Biochemist: This site on the maleylpyruvate isomerase N-terminal domain-containing protein from Streptomyces mixes oily side chains with acidic ones. How does a 64-residue minibinder cover the former without paying too much to strip water from the latter?

The target is: MDCGVPRELLDDLTAEFDSLRTLVPSGTNLRLPTPAVGWDVGAGVSHLIGCDLLAEEAVGAPGEFRRARPATDVGPAELLEGHITARKDLPMERLRQEWADAFAAMLRAFTSSRREQRVPWFGRR

The starting binder is: MLTEKEKEFYEELVIQFGAEENKKDIEKIVKEVLKKYDDENLNAAIFAKLAIKVFKNIIEKFKQ

Modelled complex:
């Protein structure tokens, strides 16, 4: 499939995701603190889920992405806090499943994208 | 010295993952990834890769 995301980037992204999954196996205590102050492991995973869903929206629904985010000064961090809050009580098995589902949805959007499509993101666009 | 695009990703990742001890690693990761991928239409995919790499780096340091 010729899509807007290079195969090397898709492969790199998948390898990185798989590698991280081995570091956060199903037995991981989600309440372990991380060096990111105020974040435990569960918050970090929930944040990544949010990142995947934002990227999916940017590629899969760019018009909706742009309409929801008109300001140039708003970064993704504020939007991602909601994903942490929404998932703070999920057990590890559910959180890992939602994480895998979000990653797969993002990859599906990337592989379905067209090369000529303009893909928005935060910042000056 | 960071390019303008590198600076934008760096500053965003510092907001999300920032503790002082992470900043040098975030900078290194941003430069490494943006060396390979520099296309405004790839920013969503680049950000997703950066977020995974940064969190992985944090977890690796945490588990030592």
């Amino acid at each position: 499939m010729d899509c807007g995301v290079p195969r090397e980037l898709l492969d790199d992204l998948t390898a990185e995701f798989d590698s991280l999954r081995t570091l956060v196996p199903s037995g991981t205590n989600l309440r372990l603190p991380t060096p990111a102050v105020g974040w435990d492991v569960g918050a970090g995973v929930s944040h990544l889920i949010g990142c995947d869903l934002l990227a999916e929206e940017a590629v899969g629904a760019p018009g909706e992405f742009r309409r929801a985010r008109p300001a140039t000064d708003v970064g993704p961090a504020e939007l991602l806090e909601g994903h942490i809050t929404a998932r703070k009580d999920l057990p590890m098995e559910r959180l890992r499943q939602e994480w895998a589902d979000a990653f797969a949805a993002m990859l599906r959007a990337f592989t379905s994208s067209r090369r000529e499509q303009r893909v928005p993101w935060f910042g000056r666009r | 010295m960071l390019t303008e695009k590198e600076k934008e990703f760096y500053e965003e990742l510092v907001i999300q993952f920032g503790a002082e001890e992470n900043k040098k690693d975030i900078e290194k990761i941003v430069k490494e990834v943006l060396k390979k991928y520099d296309d405004e239409n790839l920013n969503a995919a680049i950000f997703a890769k950066l977020a995974i790499k940064v969190f992985k780096n944090i977890i690796e340091k945490f588990k030592q």

Structural biologist: A ranked series of variants offers clues. All structures and binding effects here are computed, not measured. Each trial mutates the best binder so far, the reference, and is compared with it.

Biochemist: What do you expect for target engagement from asparagine 41 to serine with isoleucine 59 to phenylalanine?

Structural biologist: No predicted change. In the binder's third helix, Phe59 reaches beyond target Leu23 to Val24 and Val41, while binder positions 41 and 63 lose hydrogen bonds to the target backbone. These effects may cancel.

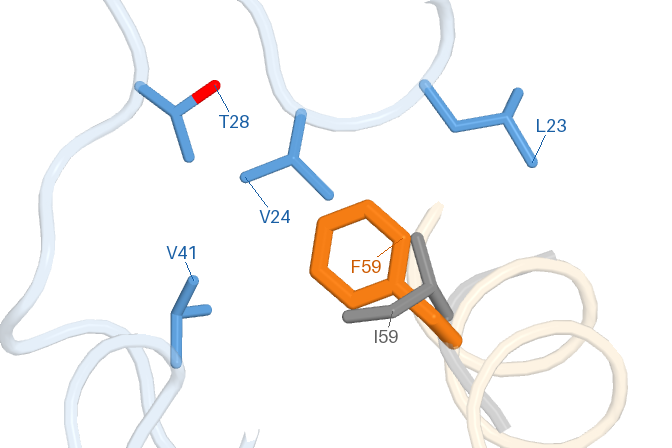
Isoleucine 59 to phenylalanine, old side chain gray and new orange, with target Leu23, Val24 and Val41 in blue. Throughout, dashed lines are the polar contacts of just the one model drawn; the text counts only contacts that most of the models share.

Biochemist: After glutamate 40 to serine and isoleucine 59 to glutamate, how well does it bind?

Structural biologist: About as well as before, by prediction. A salt bridge to target Arg125 disappears, and Glu59 only grazes target Leu23, so neither original contact seems essential.

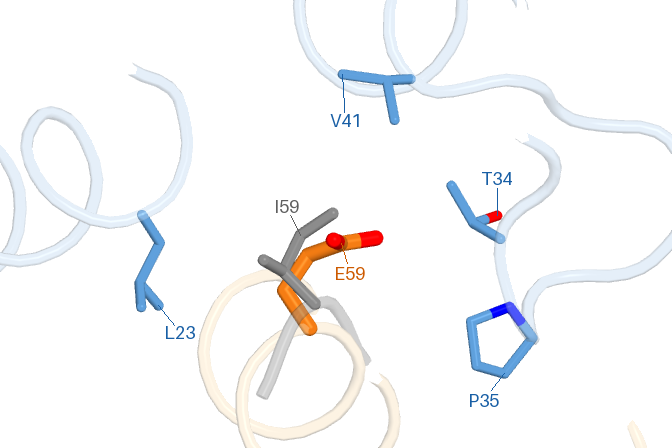
Isoleucine 59 to glutamate, with target Leu23 and Thr34.

Biochemist: What do glutamine 16 to methionine and tyrosine 37 to lysine do to the strength of the complex?

Structural biologist: Nothing notable is predicted. First-helix Met16 trades a hydrogen bond to target His47 for added packing against Cys51 and Leu80. In the binder's loop, Lys37 gives up tyrosine's hydrogen bonds to target Leu9 and Asp12.

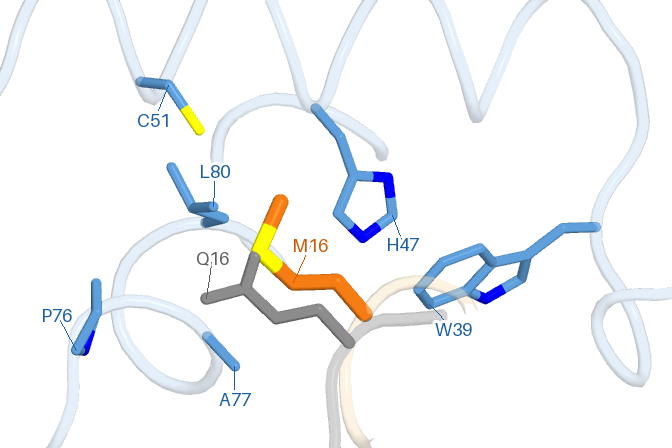
Glutamine 16 to methionine, with target His47, Cys51 and Leu80.

Biochemist: If we change alanine 45 to methionine, does the binder hold on any differently?

Structural biologist: Not really, in the model. This third-helix position already meets target Leu9 and Phe110. Methionine adds Val5, Leu10 and Leu13 without evident benefit.

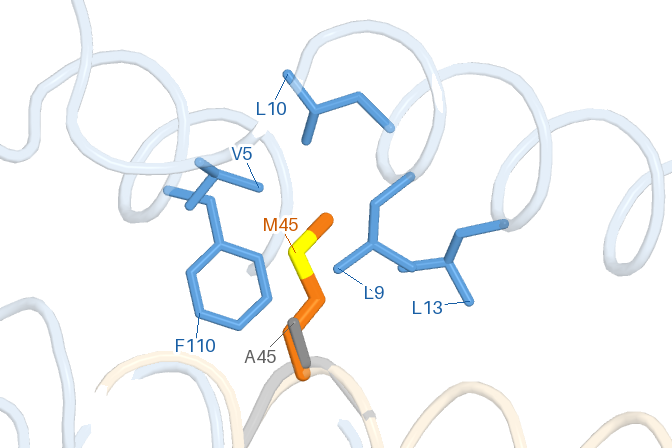
Alanine 45 to methionine, with target Leu9, Leu13 and Phe110.

Biochemist: Does glutamate 12 to leucine undermine what the reference does well?

Structural biologist: No, it is predicted to keep pace. This first-helix residue retains target Pro76 but loses Gly75 and a hydrogen bond to the Ala77 backbone. The starting binder remains the reference.

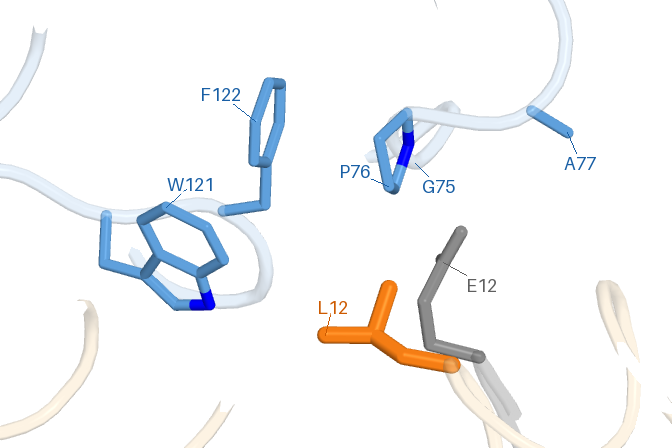
Glutamate 12 to leucine, with target Gly75, Pro76 and Ala77.

Biochemist: Predict the consequence of lysine 49 to leucine for engagement.

Structural biologist: Stronger engagement is expected, and this becomes the reference. The third-helix lysine touches target Asp12 and forms a salt bridge with Glu16. Leucine instead nestles against target Leu9, Asp12, Leu13 and Glu16, while binder Tyr37 gains a hydrogen bond to the target's Glu8 backbone. Despite its acids, this patch seems to suit a nonpolar side chain that covers the leucines between them.

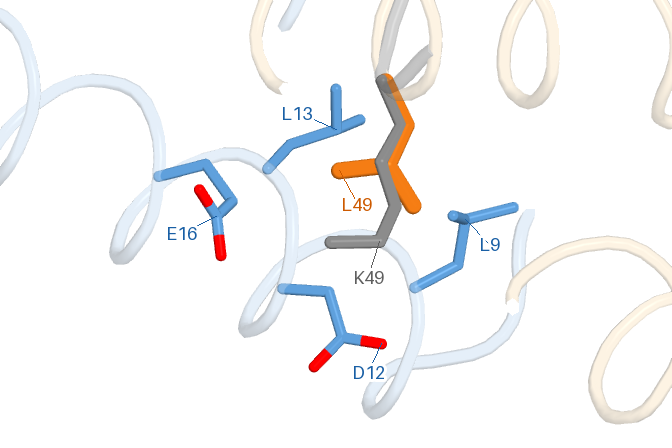
Lysine 49 to leucine, with target Leu9, Asp12, Leu13 and Glu16.

Biochemist: How well does it bind after lysine 7 to glutamate plus glutamate 12 to leucine?

Structural biologist: Predicted binding is much as before. First-helix position 7 makes no lasting target contact with either charge, and Leu12 again keeps only target Pro76.

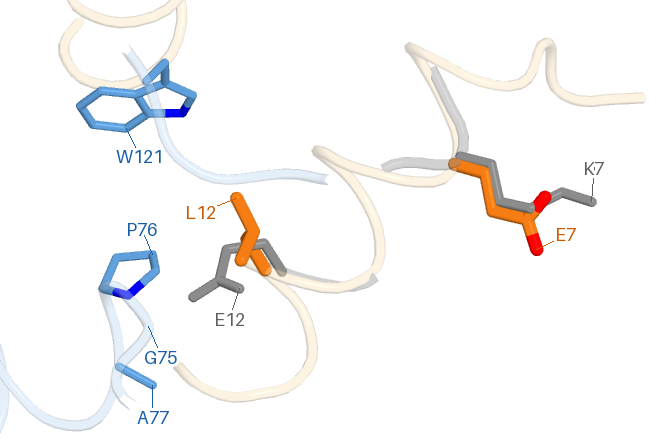
Glutamate 12 to leucine and lysine 7 to glutamate, with target Pro76 and Ala77.

Biochemist: What does alanine 44 to glycine do to the complex's strength?

Structural biologist: Nothing notable, by computation. Removing this third-helix methyl group loosens contact with target Ala55 and Trp121, packing that apparently contributes little.

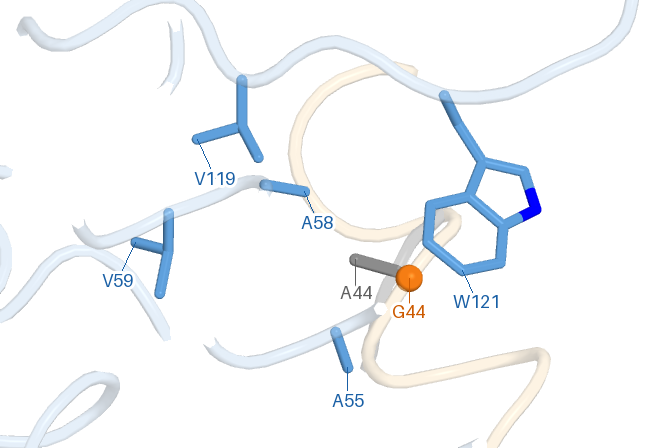
Alanine 44 to glycine, with target Ala55 and Trp121.

Biochemist: With glutamate 12 to tryptophan and isoleucine 52 to lysine, is the hold any different?

Structural biologist: Yes, it is predicted to hold better, and both mutations enter the reference. Trp12 spreads over target Pro76, Trp121, Phe122 and Gly123. Third-helix Lys52 keeps isoleucine's contacts with target Glu16, Phe17 and Leu20, adds Phe103, and forms a salt bridge with the target's Asp52. Lysine offers both a hydrocarbon stem and a charged tip, but this trial alone cannot assign credit.

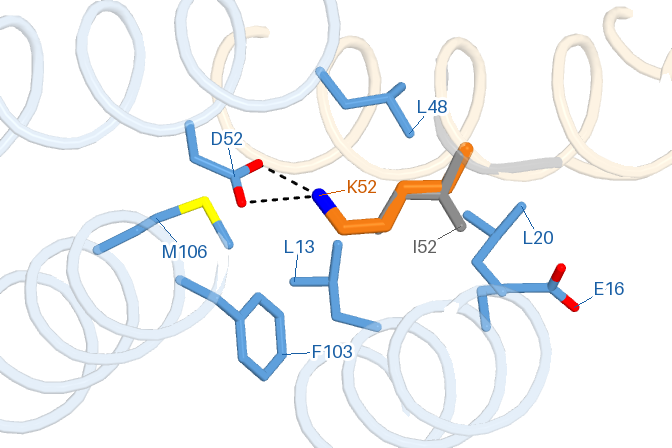
Isoleucine 52 to lysine, with target Leu20, Asp52 and Phe103.

Biochemist: Do glutamate 21 to asparagine and alanine 48 to valine undermine that reference?

Structural biologist: No, the modelled variant keeps pace. Second-helix position 21 only brushes target Pro35 either way. Third-helix Val48 adds target Leu13 and Cys51 to Met106, but binder Phe47 and Ala51 lose contacts, perhaps offsetting that.

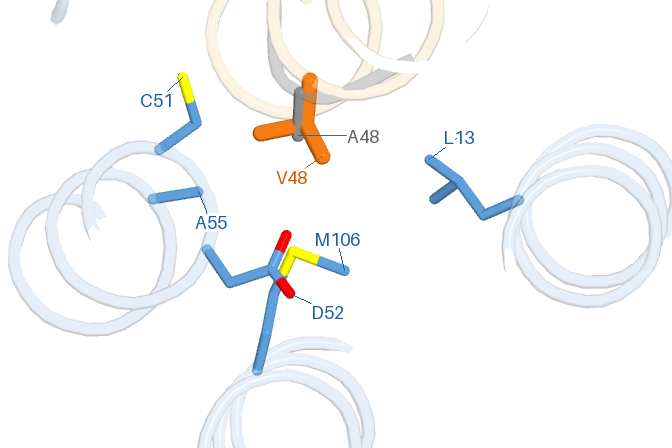
Alanine 48 to valine, with target Leu13, Cys51 and Met106.

Biochemist: What follows for engagement from reverting tryptophan 12 to glutamate?

Structural biologist: No change is predicted. Glutamate abandons target Trp121, Phe122 and Gly123 but recovers Gly75 and the Ala77 hydrogen bond. This isolates binder Lys52 as the likely source of the paired gain. The reference keeps Trp12.

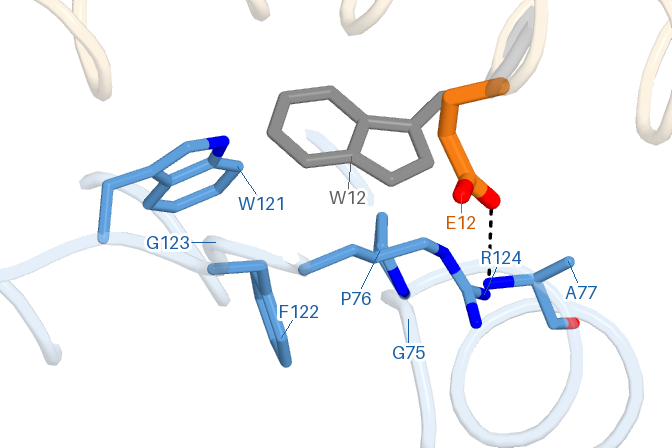
Tryptophan 12 to glutamate, with target Pro76, Ala77 and Trp121.

Biochemist: After leucine 42 to tyrosine, how well does it bind?

Structural biologist: About equally well, the prediction says. Early in the third helix, either side chain lies against target Val5, Pro6 and Leu9, so the ring finds no new partner.

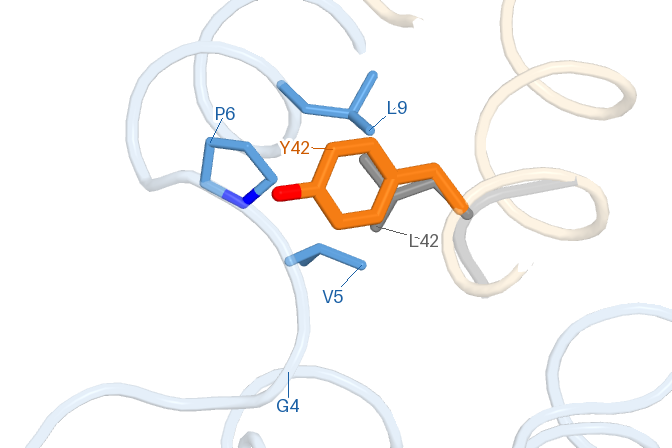
Leucine 42 to tyrosine, with target Val5, Pro6 and Leu9.

Biochemist: How does tryptophan 12 to lysine affect the complex's strength?

Structural biologist: Not notably, in the model. Lysine still touches target Pro76 and Phe122 but loses Trp121 and Gly123. A new salt bridge from binder Glu8 to target Arg124 may compensate.

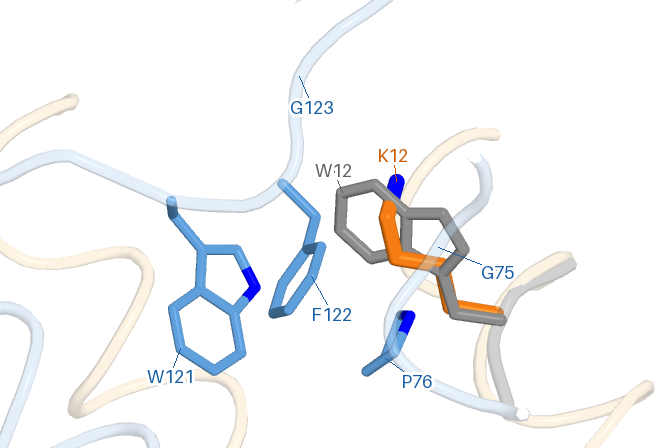
Tryptophan 12 to lysine, with target Pro76, Trp121 and Phe122.

Biochemist: Does changing asparagine 22 to valine alter the hold?

Structural biologist: Not really; the computed hold is similar. This second-helix asparagine merely skims target Pro35 and Ala36, and valine makes no stable contact, so little seems at stake.

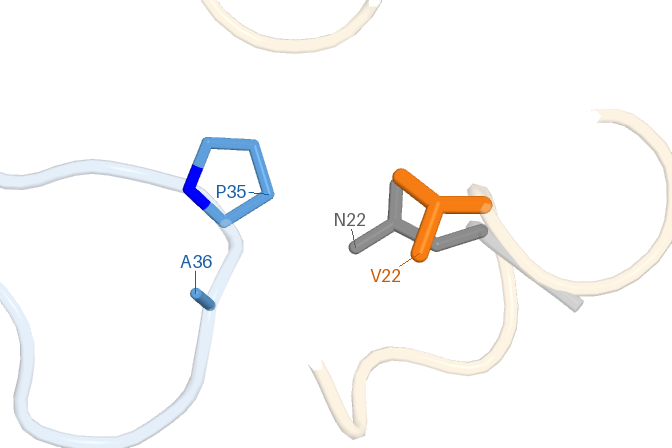
Asparagine 22 to valine, with target Pro35 and Ala36.

Biochemist: Does leucine 49 to lysine undermine the reference?

Structural biologist: Yes, predicted binding weakens. Lysine still reaches target Leu9, Asp12 and Leu13 and regains its Glu16 salt bridge, but binder Lys53 loses its own bridge to that glutamate, and binder Tyr37 its bond to target Glu8. The lysines may compete, and a charge beside leucines may be costly to dehydrate. Leu49 stays.

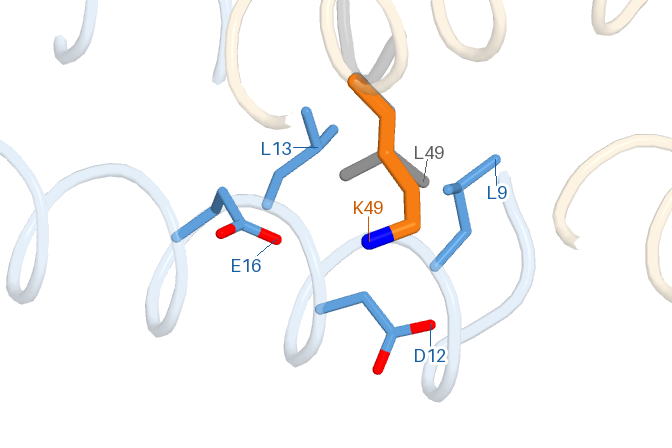
Leucine 49 to lysine, with target Leu9, Asp12, Leu13 and Glu16.

Biochemist: Predict the consequence of phenylalanine 62 to methionine.

Structural biologist: Stronger engagement is expected, so Met62 joins the reference. Near the third helix's end, phenylalanine rests on target Leu32, Pro33 and Pro35, whereas methionine meets Thr34 and Pro35. A flexible chain may fit this loop better, though the contacts alone don't explain the gain.

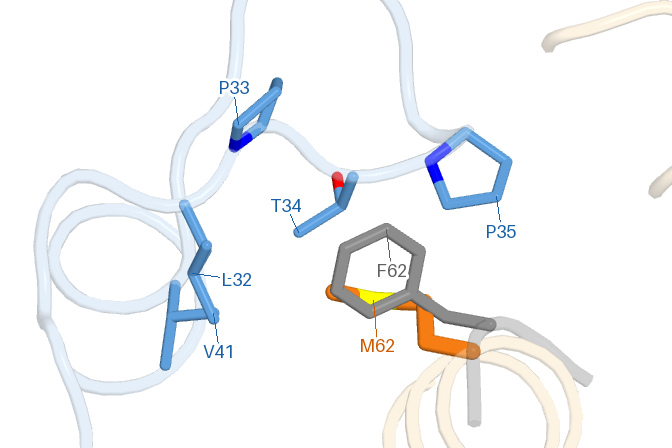
Phenylalanine 62 to methionine, with target Leu32, Pro33, Thr34 and Pro35.

Biochemist: After phenylalanine 47 to proline, how well does it bind?

Structural biologist: Less well, by prediction, so Phe47 stays. Its ring spans target Cys51, Pro76, Leu80 and Trp121; proline keeps only Trp121, and binder Trp12 shifts from the Trp121 loop toward the vacated surface. Lacking a backbone amide hydrogen, proline may also distort the third helix.

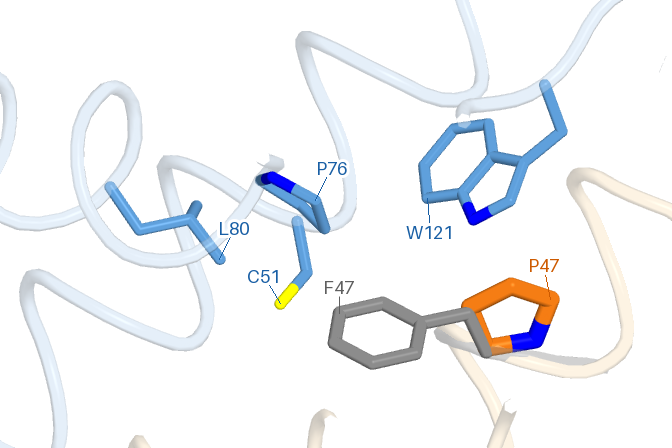
Phenylalanine 47 to proline, with target Cys51, Pro76, Leu80 and Trp121.

Biochemist: What does tryptophan 12 to leucine do to the strength of the complex?

Structural biologist: Nothing notable is predicted. Tryptophan's broad footprint shrinks to target Pro76, while binder Glu8 and Glu40 gain salt bridges to target Arg124, possibly making up the difference.

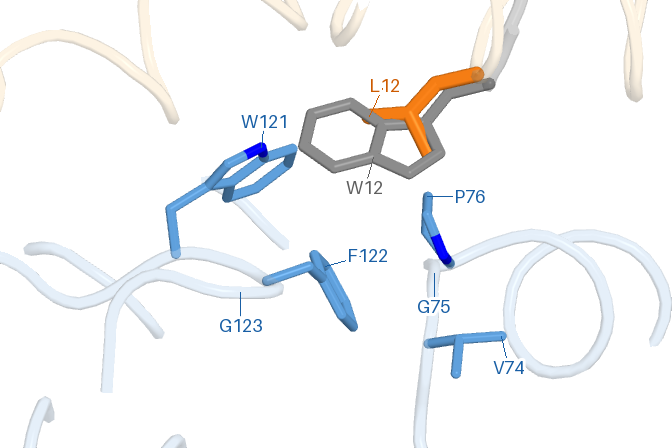
Tryptophan 12 to leucine, with target Pro76, Trp121 and Phe122.

Biochemist: With asparagine 41 to glutamine, does it hold on differently?

Structural biologist: Not really, according to the model. The longer amide preserves the hydrogen bond to the target's Val119 backbone and adds contact with Arg118, to no clear advantage.

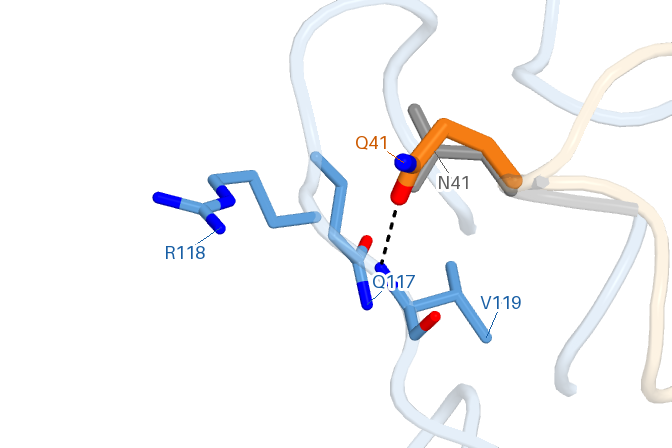
Asparagine 41 to glutamine, with target Gln117, Arg118 and Val119.

Biochemist: Which design ranks best overall?

Structural biologist: The one combining glutamate 12 to tryptophan, lysine 49 to leucine, isoleucine 52 to lysine and phenylalanine 62 to methionine. It is predicted to bind far better than the start, with a confidently modelled interface.

Its sequence is: MLTEKEKEFYEWLVIQFGAEENKKDIEKIVKEVLKKYDDENLNAAIFALLAKKVFKNIIEKMKQ

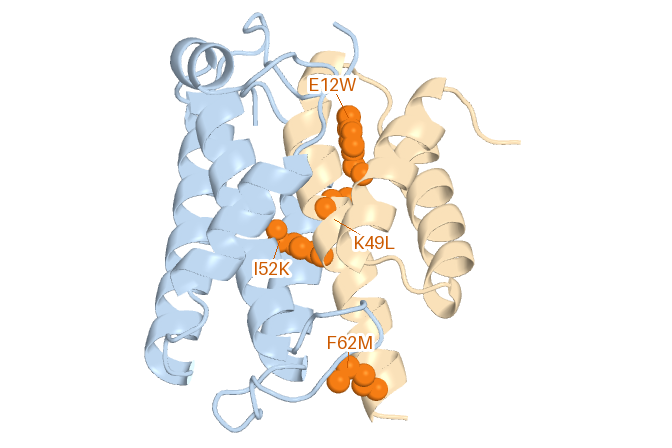
The whole final complex, target pale blue and binder pale orange, with side chains that differ from the start as orange spheres.

Biochemist: So what does this target want from a binder?

Structural biologist: The predictions favor an interface carried by the binder's third helix: leucine at 49 against target Leu9 and Leu13, lysine at 52 reaching past nonpolar residues to target Asp52, methionine at 62 beside target Pro35, and phenylalanine at 47 between target Cys51 and Trp121. Binder Lys53 and Lys56 pair with target Glu16, though no mutation tests them.

Binder position 12 tolerates varied chemistry, and extra bulk at 42 or 45 brings no predicted reward. The predictions argue against proline at 47 and lysine at 49: a salt bridge seems to help only where the whole side chain suits its surroundings.